# Designing an antibody Fv against the KhpB KH domain

The target is the KH domain of the RNA-binding protein KhpB from Streptococcus pneumoniae.

Target sequence: EQVATEVMAYVQTIIDDMDVEATLSNDYNRRSINLQIDTNEPGRIIGYHGKVLKALQLLAQNYLYNRYSRTFYVTINV

Starting Fv, numbered sequentially along each chain: VH: QVQLKESGPGLVAPSQSLSITCTVSGFPLANYGINWVRQPPGKGLEWLGMIILEDFTAYNSALKSRLSISKDNSKSQVFLKMNSLHTDDTARYYCARFVVFGMDYWGQGTTLTVSS VL: DIQMTQSPASLSASVGETVTITCRASGNIKNRLAWYQQKQGKSPQLLVYYANTLADGVPSRFSGSGSGTQYSLKINSLQPEDFGSYYCQHGSIFSQTFGGGTKLEIK

Here is the predicted structure of the unmutated complex.
């Protein structure tokens, strides 16, 4: 759906800024959005003790909260 | 009603350390990043650093050796510490909430003067 | 690492005119750009984020545009309350960078 595509594009811009080659795909059910990140450098997206991934998750969720009147949830997987 | 408020010492001698507290209300601090920004008198805005998670921080590379940002989610407080102050550090210091790579809510700022 | 060049540094215009302020980034910033207004003695206020999205409560006479390395803030039908300073800001997961600012004076 449009919301899933928009949050995926947003997360793609962050990953591009990190100079990591990655392909993103999404799926969704109602208001739950799953983003899948496929890369040959997963350690760079996950980071030490997973903190880069946790930050990406927080930023993506904030994007959704501030752009839409309805609540959407996003989960990011690598 | 999102609010941020900075509090600090006002006047500090050179070579001493600065500690400024940002107290937030109207949102759960654990779910948002916070930026620190300063503005010298009559000059533009300068980013100092940010904290996204308790252990995810980033700093202005020119100031990194002197800066430390931490937070206490249970008290809704973010802390800025800066060591080895000099007169060029005289500025108004702001904290601001980080959303969608912008800063949507800012505190009123607190003025720091570094002078003997 | 990204440097932001904002122009003009100062600008005078009459009420009712349209003005444009620009920011150039040293590299492609993928629309991660915000615009702020700062009135004398006040905190900055977010006007636009993600290049072209108006923040809540911002009048529709403000608009952001651009892509890649070139971005603009346009103020249509300038009002007396619009004078003050304007800043662009690029953001990443590791750093934020402000432009040098534009002082807008009403003739």

Every structure and binding effect described here is predicted by computation, not measured.

## Step 1

Heavy-chain A58L enlarges a CDR-H2 alanine that has no steady contact with the target. Does it bring any binding benefit?

Prediction: No benefit, no harm. Leu58 makes no lasting contact either, which probably explains the indifference, although a few contacts shift elsewhere. The starting design remains the template, the best design so far, on which each new mutation is made.

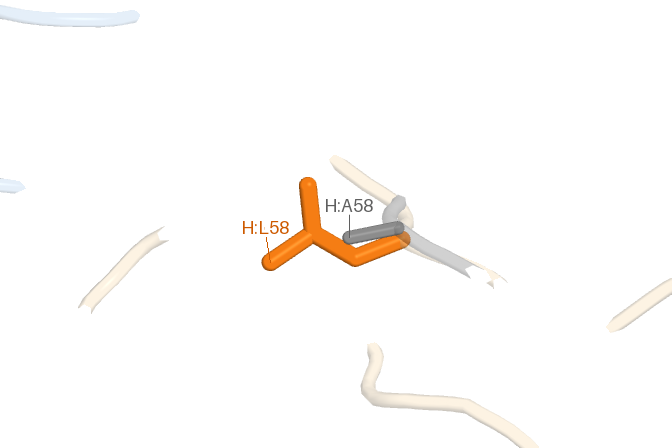
Heavy-chain A58L, with the old side chain gray and the new one orange; target residues, blue in these close-ups, are too distant to appear here. The close-ups each come from a single predicted structure, whose polar contacts are dashed; some don't hold up in repeat predictions, and the text doesn't count them.

## Step 2

Heavy-chain G33I/L53M changes Gly33 in CDR-H1, which makes no steady contact, and Leu53 in CDR-H2, which lies against the target's Lys54 and Ala55. Does the pair favour binding or disfavour it?

Prediction: Neither, it seems. Ile33 reaches the target's Leu59, while Met53 trades Ala55 for Lys51. The hydrophobic gains may be offset by losses, including two light-chain contacts. The template stays.

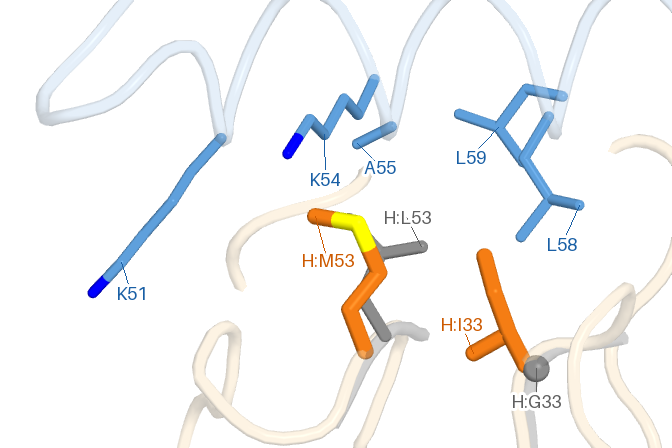
Heavy-chain G33I/L53M near the target's Lys51, Lys54, Ala55, Leu58 and Leu59.

## Step 3

Heavy-chain N31D comes with light-chain Y49T. Asn31, in CDR-H1, forms a backbone hydrogen bond with the target's Asn62, and the framework residue Tyr49 rests on the target's Arg67. Is the effect on affinity positive, negative or null?

Prediction: Negative. No reliable binding pose emerges. Threonine may be too short to reach Arg67, or the new charge may be unwelcome, but the two cannot be separated. Neither is kept.

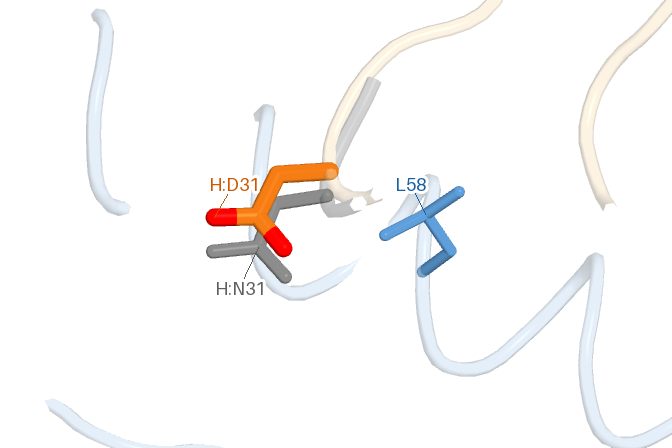
Heavy-chain N31D near the target's Leu58.

## Step 4

Light-chain R32F replaces a CDR-L1 arginine that contacts the target's Thr13, hydrogen-bonds to its backbone and forms a salt bridge with Asp17. Is this a neutral change for binding?

Prediction: No, it is detrimental. The complex can no longer be modelled with confidence. A rigid, nonpolar ring is probably a poor neighbour for Asp17, and the mutation is dropped.

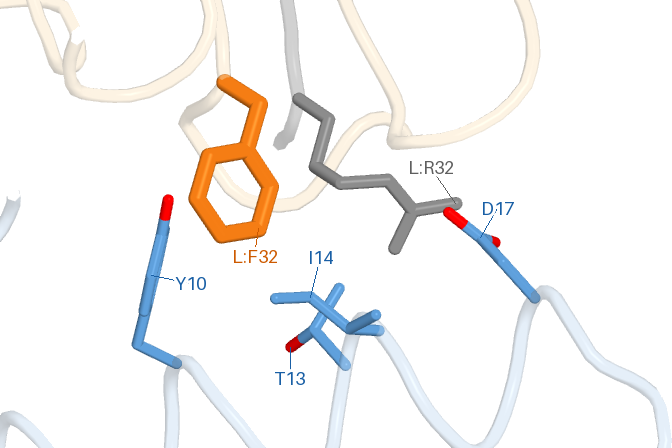
Light-chain R32F beside the target's Tyr10, Thr13, Ile14 and Asp17.

## Step 5

Heavy-chain Y32E/V100P alters Tyr32 in CDR-H1, which leans on the target's Asn62, and Val100 in CDR-H3, which touches the target's Tyr10 and Tyr63. Is the binder likely to become stickier?

Prediction: No, likely far less sticky. There is no dependable pose. Glutamate swaps an aromatic surface for a charge and proline may distort the loop, so either could be responsible. The template is unchanged.

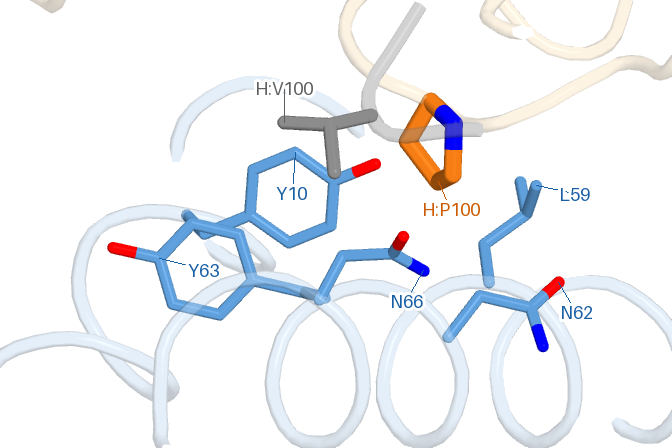
Heavy-chain V100P, laid onto the template's pose, near the target's Tyr10, Leu59, Asn62, Tyr63 and Asn66.

## Step 6

Heavy-chain F56V/F101M replaces two rings. Phe56 in CDR-H2 covers the target's Lys51, Val52 and Ala55, and Phe101 in CDR-H3 meets its Tyr10, Ile14 and Leu59. For binding, is this variant a gain, a loss or neutral?

Prediction: A large loss. The binder's placement becomes uncertain. Both replacements are hydrophobic, which suggests that size and shape also matter at one or both sites. The phenylalanines stay.

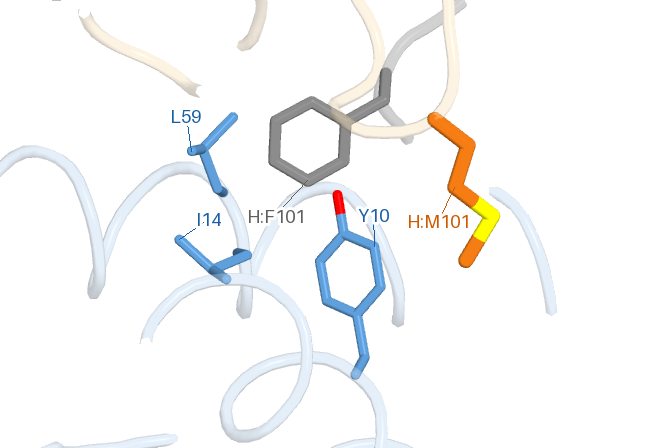
Heavy-chain F101M beside the target's Tyr10, Ile14 and Leu59.

## Step 7

Heavy-chain G33A/G102A adds a methyl group to glycines in CDR-H1 and CDR-H3, neither in steady contact with the target. Is there any binding benefit?

Prediction: Yes, a benefit. Ala33 only grazes the target's Leu58 and Asn62, and Ala102 makes no steady contact. Elsewhere, heavy-chain Val99 gains the target's Asn62 and light-chain Phe94 gains its Asp17, while two other light-chain contacts lapse. The contacts explain little, but alanine restricts the backbone more than glycine and may steady the loops. Both mutations enter the template.

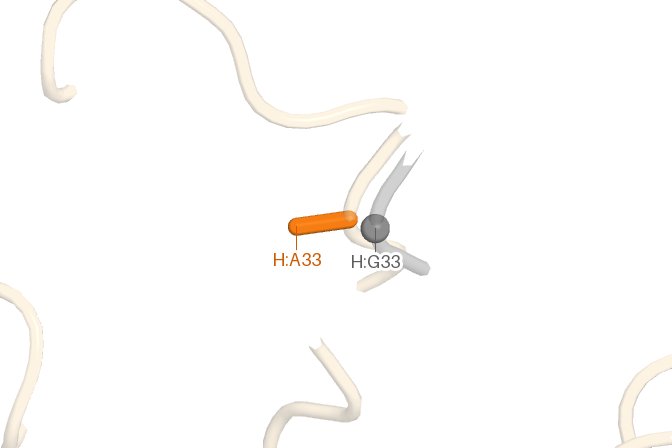
Heavy-chain G33A, with no target residue near enough to be drawn.

## Step 8

Heavy-chain T57I comes with light-chain R32Q. Thr57 in CDR-H2 has no steady target contact, while Arg32 touches the target's Thr13 and pairs with its Asp17. Does the combination favour binding or disfavour it?

Prediction: Favours it. Gln32 keeps the Thr13 contact and hydrogen-bonds to Asp17, and light-chain Lys30 moves its salt bridge from the target's Asp16 to Asp17. Ile57 stays out of contact. The shorter, uncharged glutamine may leave room for the lysine, though this step alone cannot assign credit. Both mutations join the template.

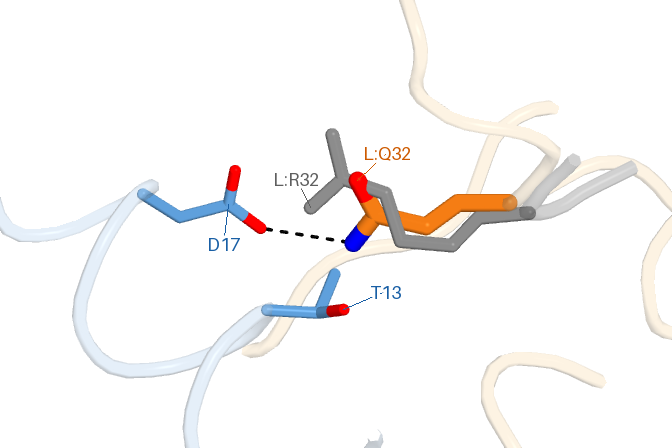
Light-chain R32Q beside the target's Thr13 and Asp17.

## Step 9

Light-chain Q32R/N52D restores arginine in place of Gln32, which contacts the target's Thr13 and Asp17, and changes Asn52, a CDR-L2 residue without steady contacts. Is the effect on affinity positive, negative or null?

Prediction: Negative. Arg32 regains its salt bridge to the target's Asp17, light-chain Lys30 loses its own, and Asp52 finds no partner. The two positive side chains may compete for one carboxylate. The template is retained.

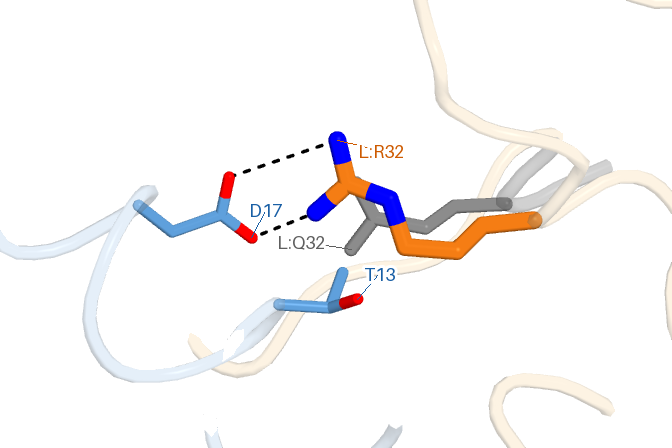
Light-chain Q32R near the target's Thr13 and Asp17.

## Step 10

Heavy-chain I52F/D104Q changes Ile52 in CDR-H2, which sits against the target's Ala55 and Leu58, and Asp104 in CDR-H3, which just brushes its Asn66. Is this neutral for binding?

Prediction: No, it is detrimental, despite new contacts. Phe52 adds the target's Leu59, and Gln104 hydrogen-bonds to Asn66. However, heavy-chain Leu53 shifts from the target's Lys51 and Lys54 to Leu58, and heavy-chain Asp55 exchanges its backbone hydrogen bond to Lys51 for a salt bridge. The larger ring may displace CDR-H2, though Gln104 could also contribute. Neither is kept.

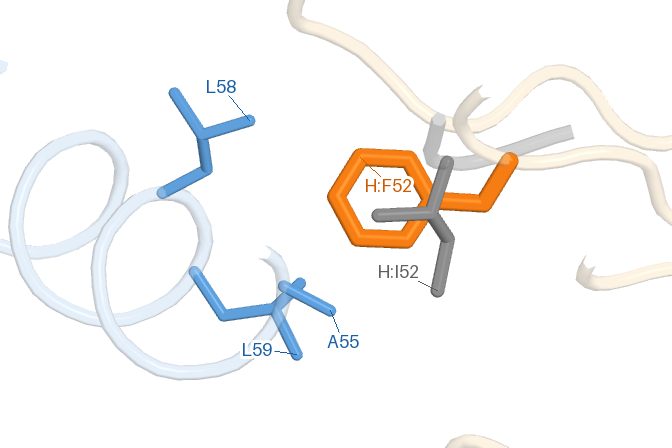
Heavy-chain I52F against the target's Ala55, Leu58 and Leu59.

## Step 11

Light-chain Q32R now comes alone, replacing the glutamine that touches the target's Thr13 and hydrogen-bonds to Asp17. Is it likely to make the binder stickier?

Prediction: No, likely less sticky. Arg32 again takes the target's Asp17, and light-chain Lys30 returns to Asp16. Even with this extra salt bridge, arginine fares worse than glutamine. That supports a real contribution from R32Q in step 8 and shows that N52D is not needed for the loss in step 9. Gln32 stays.

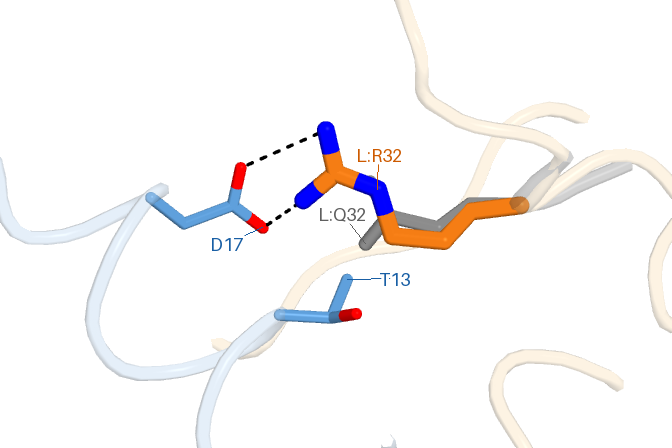
The single mutation light-chain Q32R beside the target's Thr13 and Asp17.

## Step 12

Light-chain Y49I/F94W changes framework Tyr49, now hydrogen-bonded to the target's Asn66, and Phe94 in CDR-L3, which rests on its Asp17 and Met18. Is the variant a binding gain, a loss or neutral?

Prediction: A loss. Trp94 keeps the Met18 contact and hydrogen-bonds to the backbone of Asp17, but Ile49 loses touch with the target. Both variants lacking Tyr49 fare worse, hinting that its reach matters, though neither isolates it. The template stands.

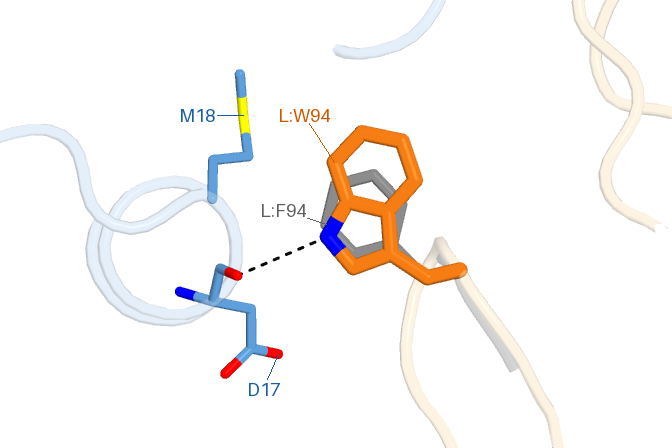
Light-chain F94W beside the target's Asp17 and Met18.

## Step 13

Heavy-chain L53F puts a ring in place of the leucine lying across the target's Lys51, Lys54 and Ala55. Does it offer any binding benefit?

Prediction: None. It is a liability. Phe53 touches the same three residues, but heavy-chain Asp55 loses its backbone hydrogen bond to the target's Lys51. A bulky ring may keep the loop from settling as a slimmer chain allows. Leu53 is retained.

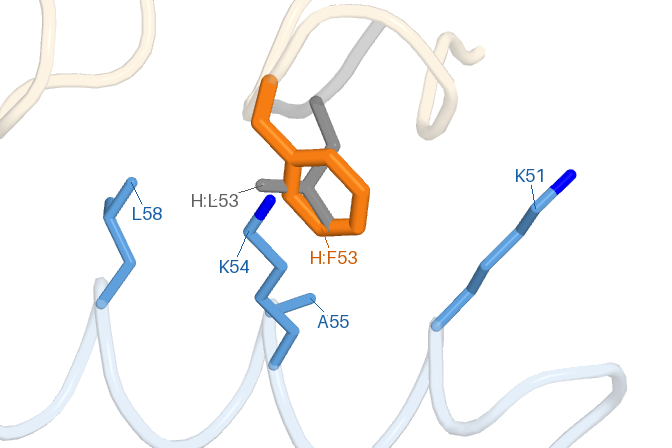
Heavy-chain L53F near the target's Lys51, Lys54, Ala55 and Leu58.

## Step 14

Light-chain Q32E replaces the amide that hydrogen-bonds to the target's Asp17, next to Thr13, with a carboxylate. Does this favour binding or disfavour it?

Prediction: Neither, it seems. Glu32 still touches Thr13 but brings a negative charge close to Asp17, while light-chain Tyr50 gains a hydrogen bond to Thr13. Since glutamate matches glutamine, whereas arginine and phenylalanine do less well, a polar side chain of moderate length may matter more than charge. The template keeps Gln32.

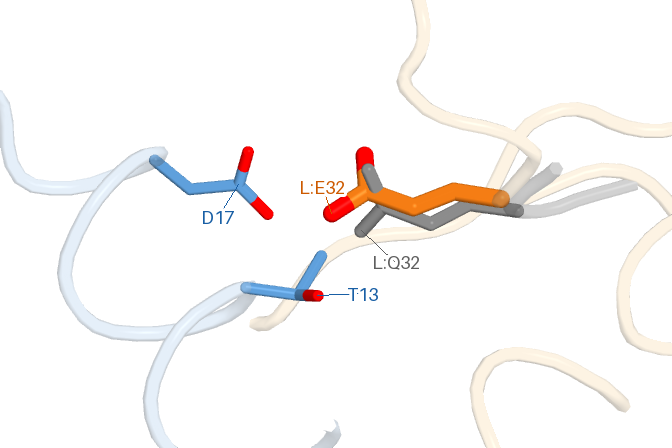
Light-chain Q32E beside the target's Thr13 and Asp17.

## Step 15

Heavy-chain L53I/F56D changes two CDR-H2 residues. Both touch the target's Lys51 and Ala55, with Leu53 also meeting Lys54 and Phe56 meeting Val52. Is the effect on affinity positive, negative or null?

Prediction: Strongly negative. Ile53 loses Ala55, and Asp56 touches only Lys51, without a salt bridge. Uncovering the target's nonpolar Val52 and Ala55 is a plausible cause. This fits step 6, although Phe56 is not changed alone in either case. Both mutations are discarded.

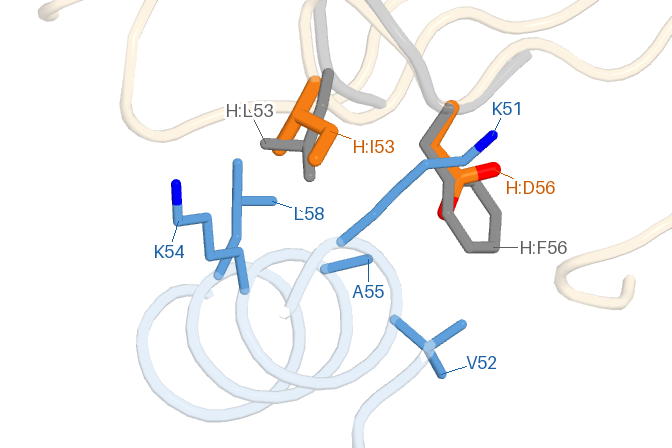
Heavy-chain L53I/F56D near the target's Lys51, Val52, Lys54, Ala55 and Leu58.

## Step 16

Heavy-chain A33D/V100S changes Ala33, which lightly touches the target's Leu58 and Asn62, and Val100, now against its Tyr63 and Asn66. Is this neutral for binding?

Prediction: No, it is highly detrimental. No trustworthy pose is found. Aspartate may bury a charge at a site that has accepted nonpolar residues, and serine offers the tyrosine less hydrophobic surface. Either could be costly, and the template stays.

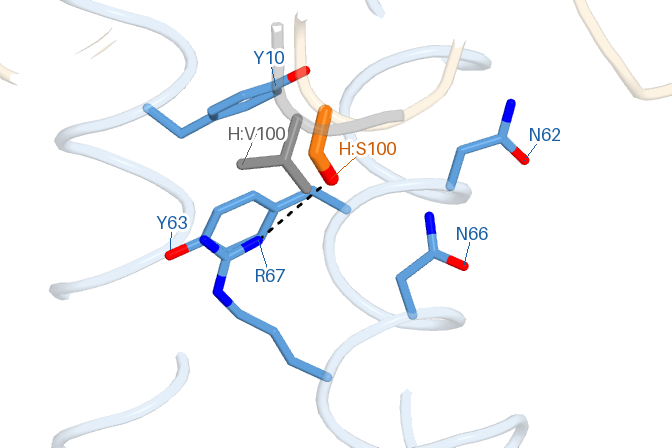
Heavy-chain V100S near the target's Tyr10, Asn62, Tyr63, Asn66 and Arg67.

## Step 17

Heavy-chain V100H alone replaces the valine that contacts the target's Tyr63 and Asn66. Is the binder likely to become stickier?

Prediction: No, likely less sticky. His100 keeps both partners and adds the target's Arg67, and other binder residues gain contacts too, so the contacts do not explain the decline. Together with the proline and serine variants, this suggests a preference for valine's compact, branched, nonpolar shape. Val100 remains.

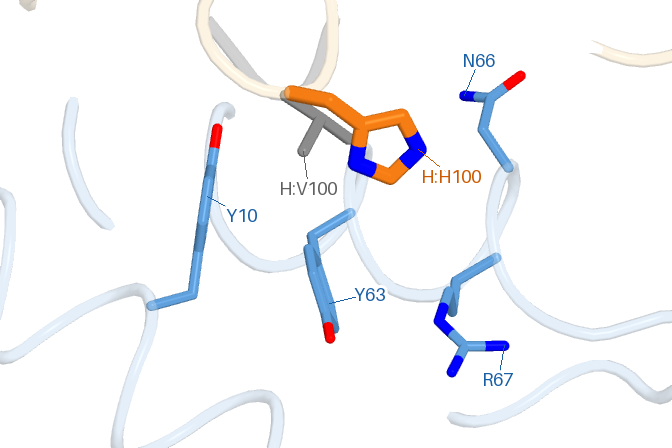
Heavy-chain V100H among the target's Tyr10, Tyr63, Asn66 and Arg67.

## Step 18

Light-chain I93V removes one carbon from a CDR-L3 residue nestled against the target's Ile14 and Leu59. Is this a binding gain, a loss or neutral?

Prediction: A gain. Val93 keeps both contacts. Light-chain Ser92 now hydrogen-bonds to the target's Asp17, and light-chain Lys30 adds contacts with Thr13 and Asp16. The smaller side chain may let the light chain sit closer. Val93 enters the template.

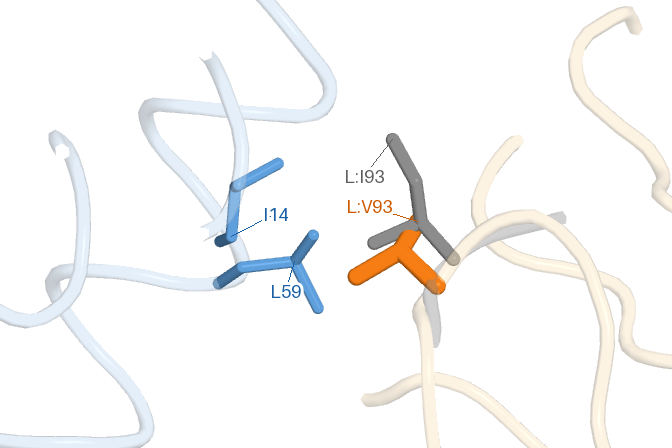
Light-chain I93V against the target's Ile14 and Leu59.

## The resulting design

The best design carries heavy-chain G33A/T57I/G102A and light-chain R32Q/I93V. It is predicted to bind far better than the starting Fv, with a confidently modelled interface.

Final sequence: VH: QVQLKESGPGLVAPSQSLSITCTVSGFPLANYAINWVRQPPGKGLEWLGMIILEDFIAYNSALKSRLSISKDNSKSQVFLKMNSLHTDDTARYYCARFVVFAMDYWGQGTTLTVSS VL: DIQMTQSPASLSASVGETVTITCRASGNIKNQLAWYQQKQGKSPQLLVYYANTLADGVPSRFSGSGSGTQYSLKINSLQPEDFGSYYCQHGSVFSQTFGGGTKLEIK

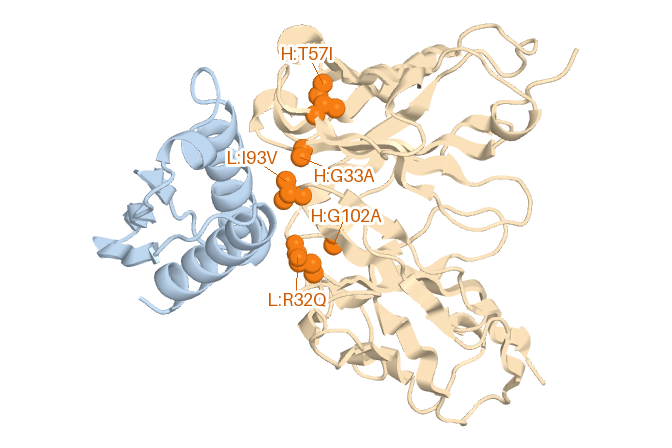
The whole final complex, with the target pale blue, the binder pale orange and the side chains that differ from the start as orange spheres.

## What this target wants from a binder

The predictions favour closely fitted nonpolar side chains on the target's helical face. Heavy-chain Phe101 and Phe98 and light-chain Val93 and Phe94 together cover the target's Tyr10, Ile14, Met18 and Leu59, with valine preferred to isoleucine at 93. Heavy-chain Ile52, Leu53 and Phe56 cover the stretch from the target's Lys51 to Leu58, while heavy-chain Val100 and light-chain Tyr49 meet its Tyr63, Asn66 and Arg67.

Around the target's Asp17, the favoured arrangement is a salt bridge from light-chain Lys30, with hydrogen bonds from light-chain Gln32 and Ser92. Glutamate at light-chain 32 does about as well. Alanines at heavy-chain 33 and 102 help as a pair, while the value of heavy-chain Ile57 is unresolved.

The predictions argue against arginine or phenylalanine at light-chain 32, phenylalanine at heavy-chain 53 and histidine at heavy-chain 100. Paired mutations also advise caution in replacing heavy-chain Phe56 or Phe101 or light-chain Tyr49, enlarging heavy-chain Ile52, or adding acidic residues to CDR-H1. On this surface, fit appears to matter more than extra contacts or salt bridges.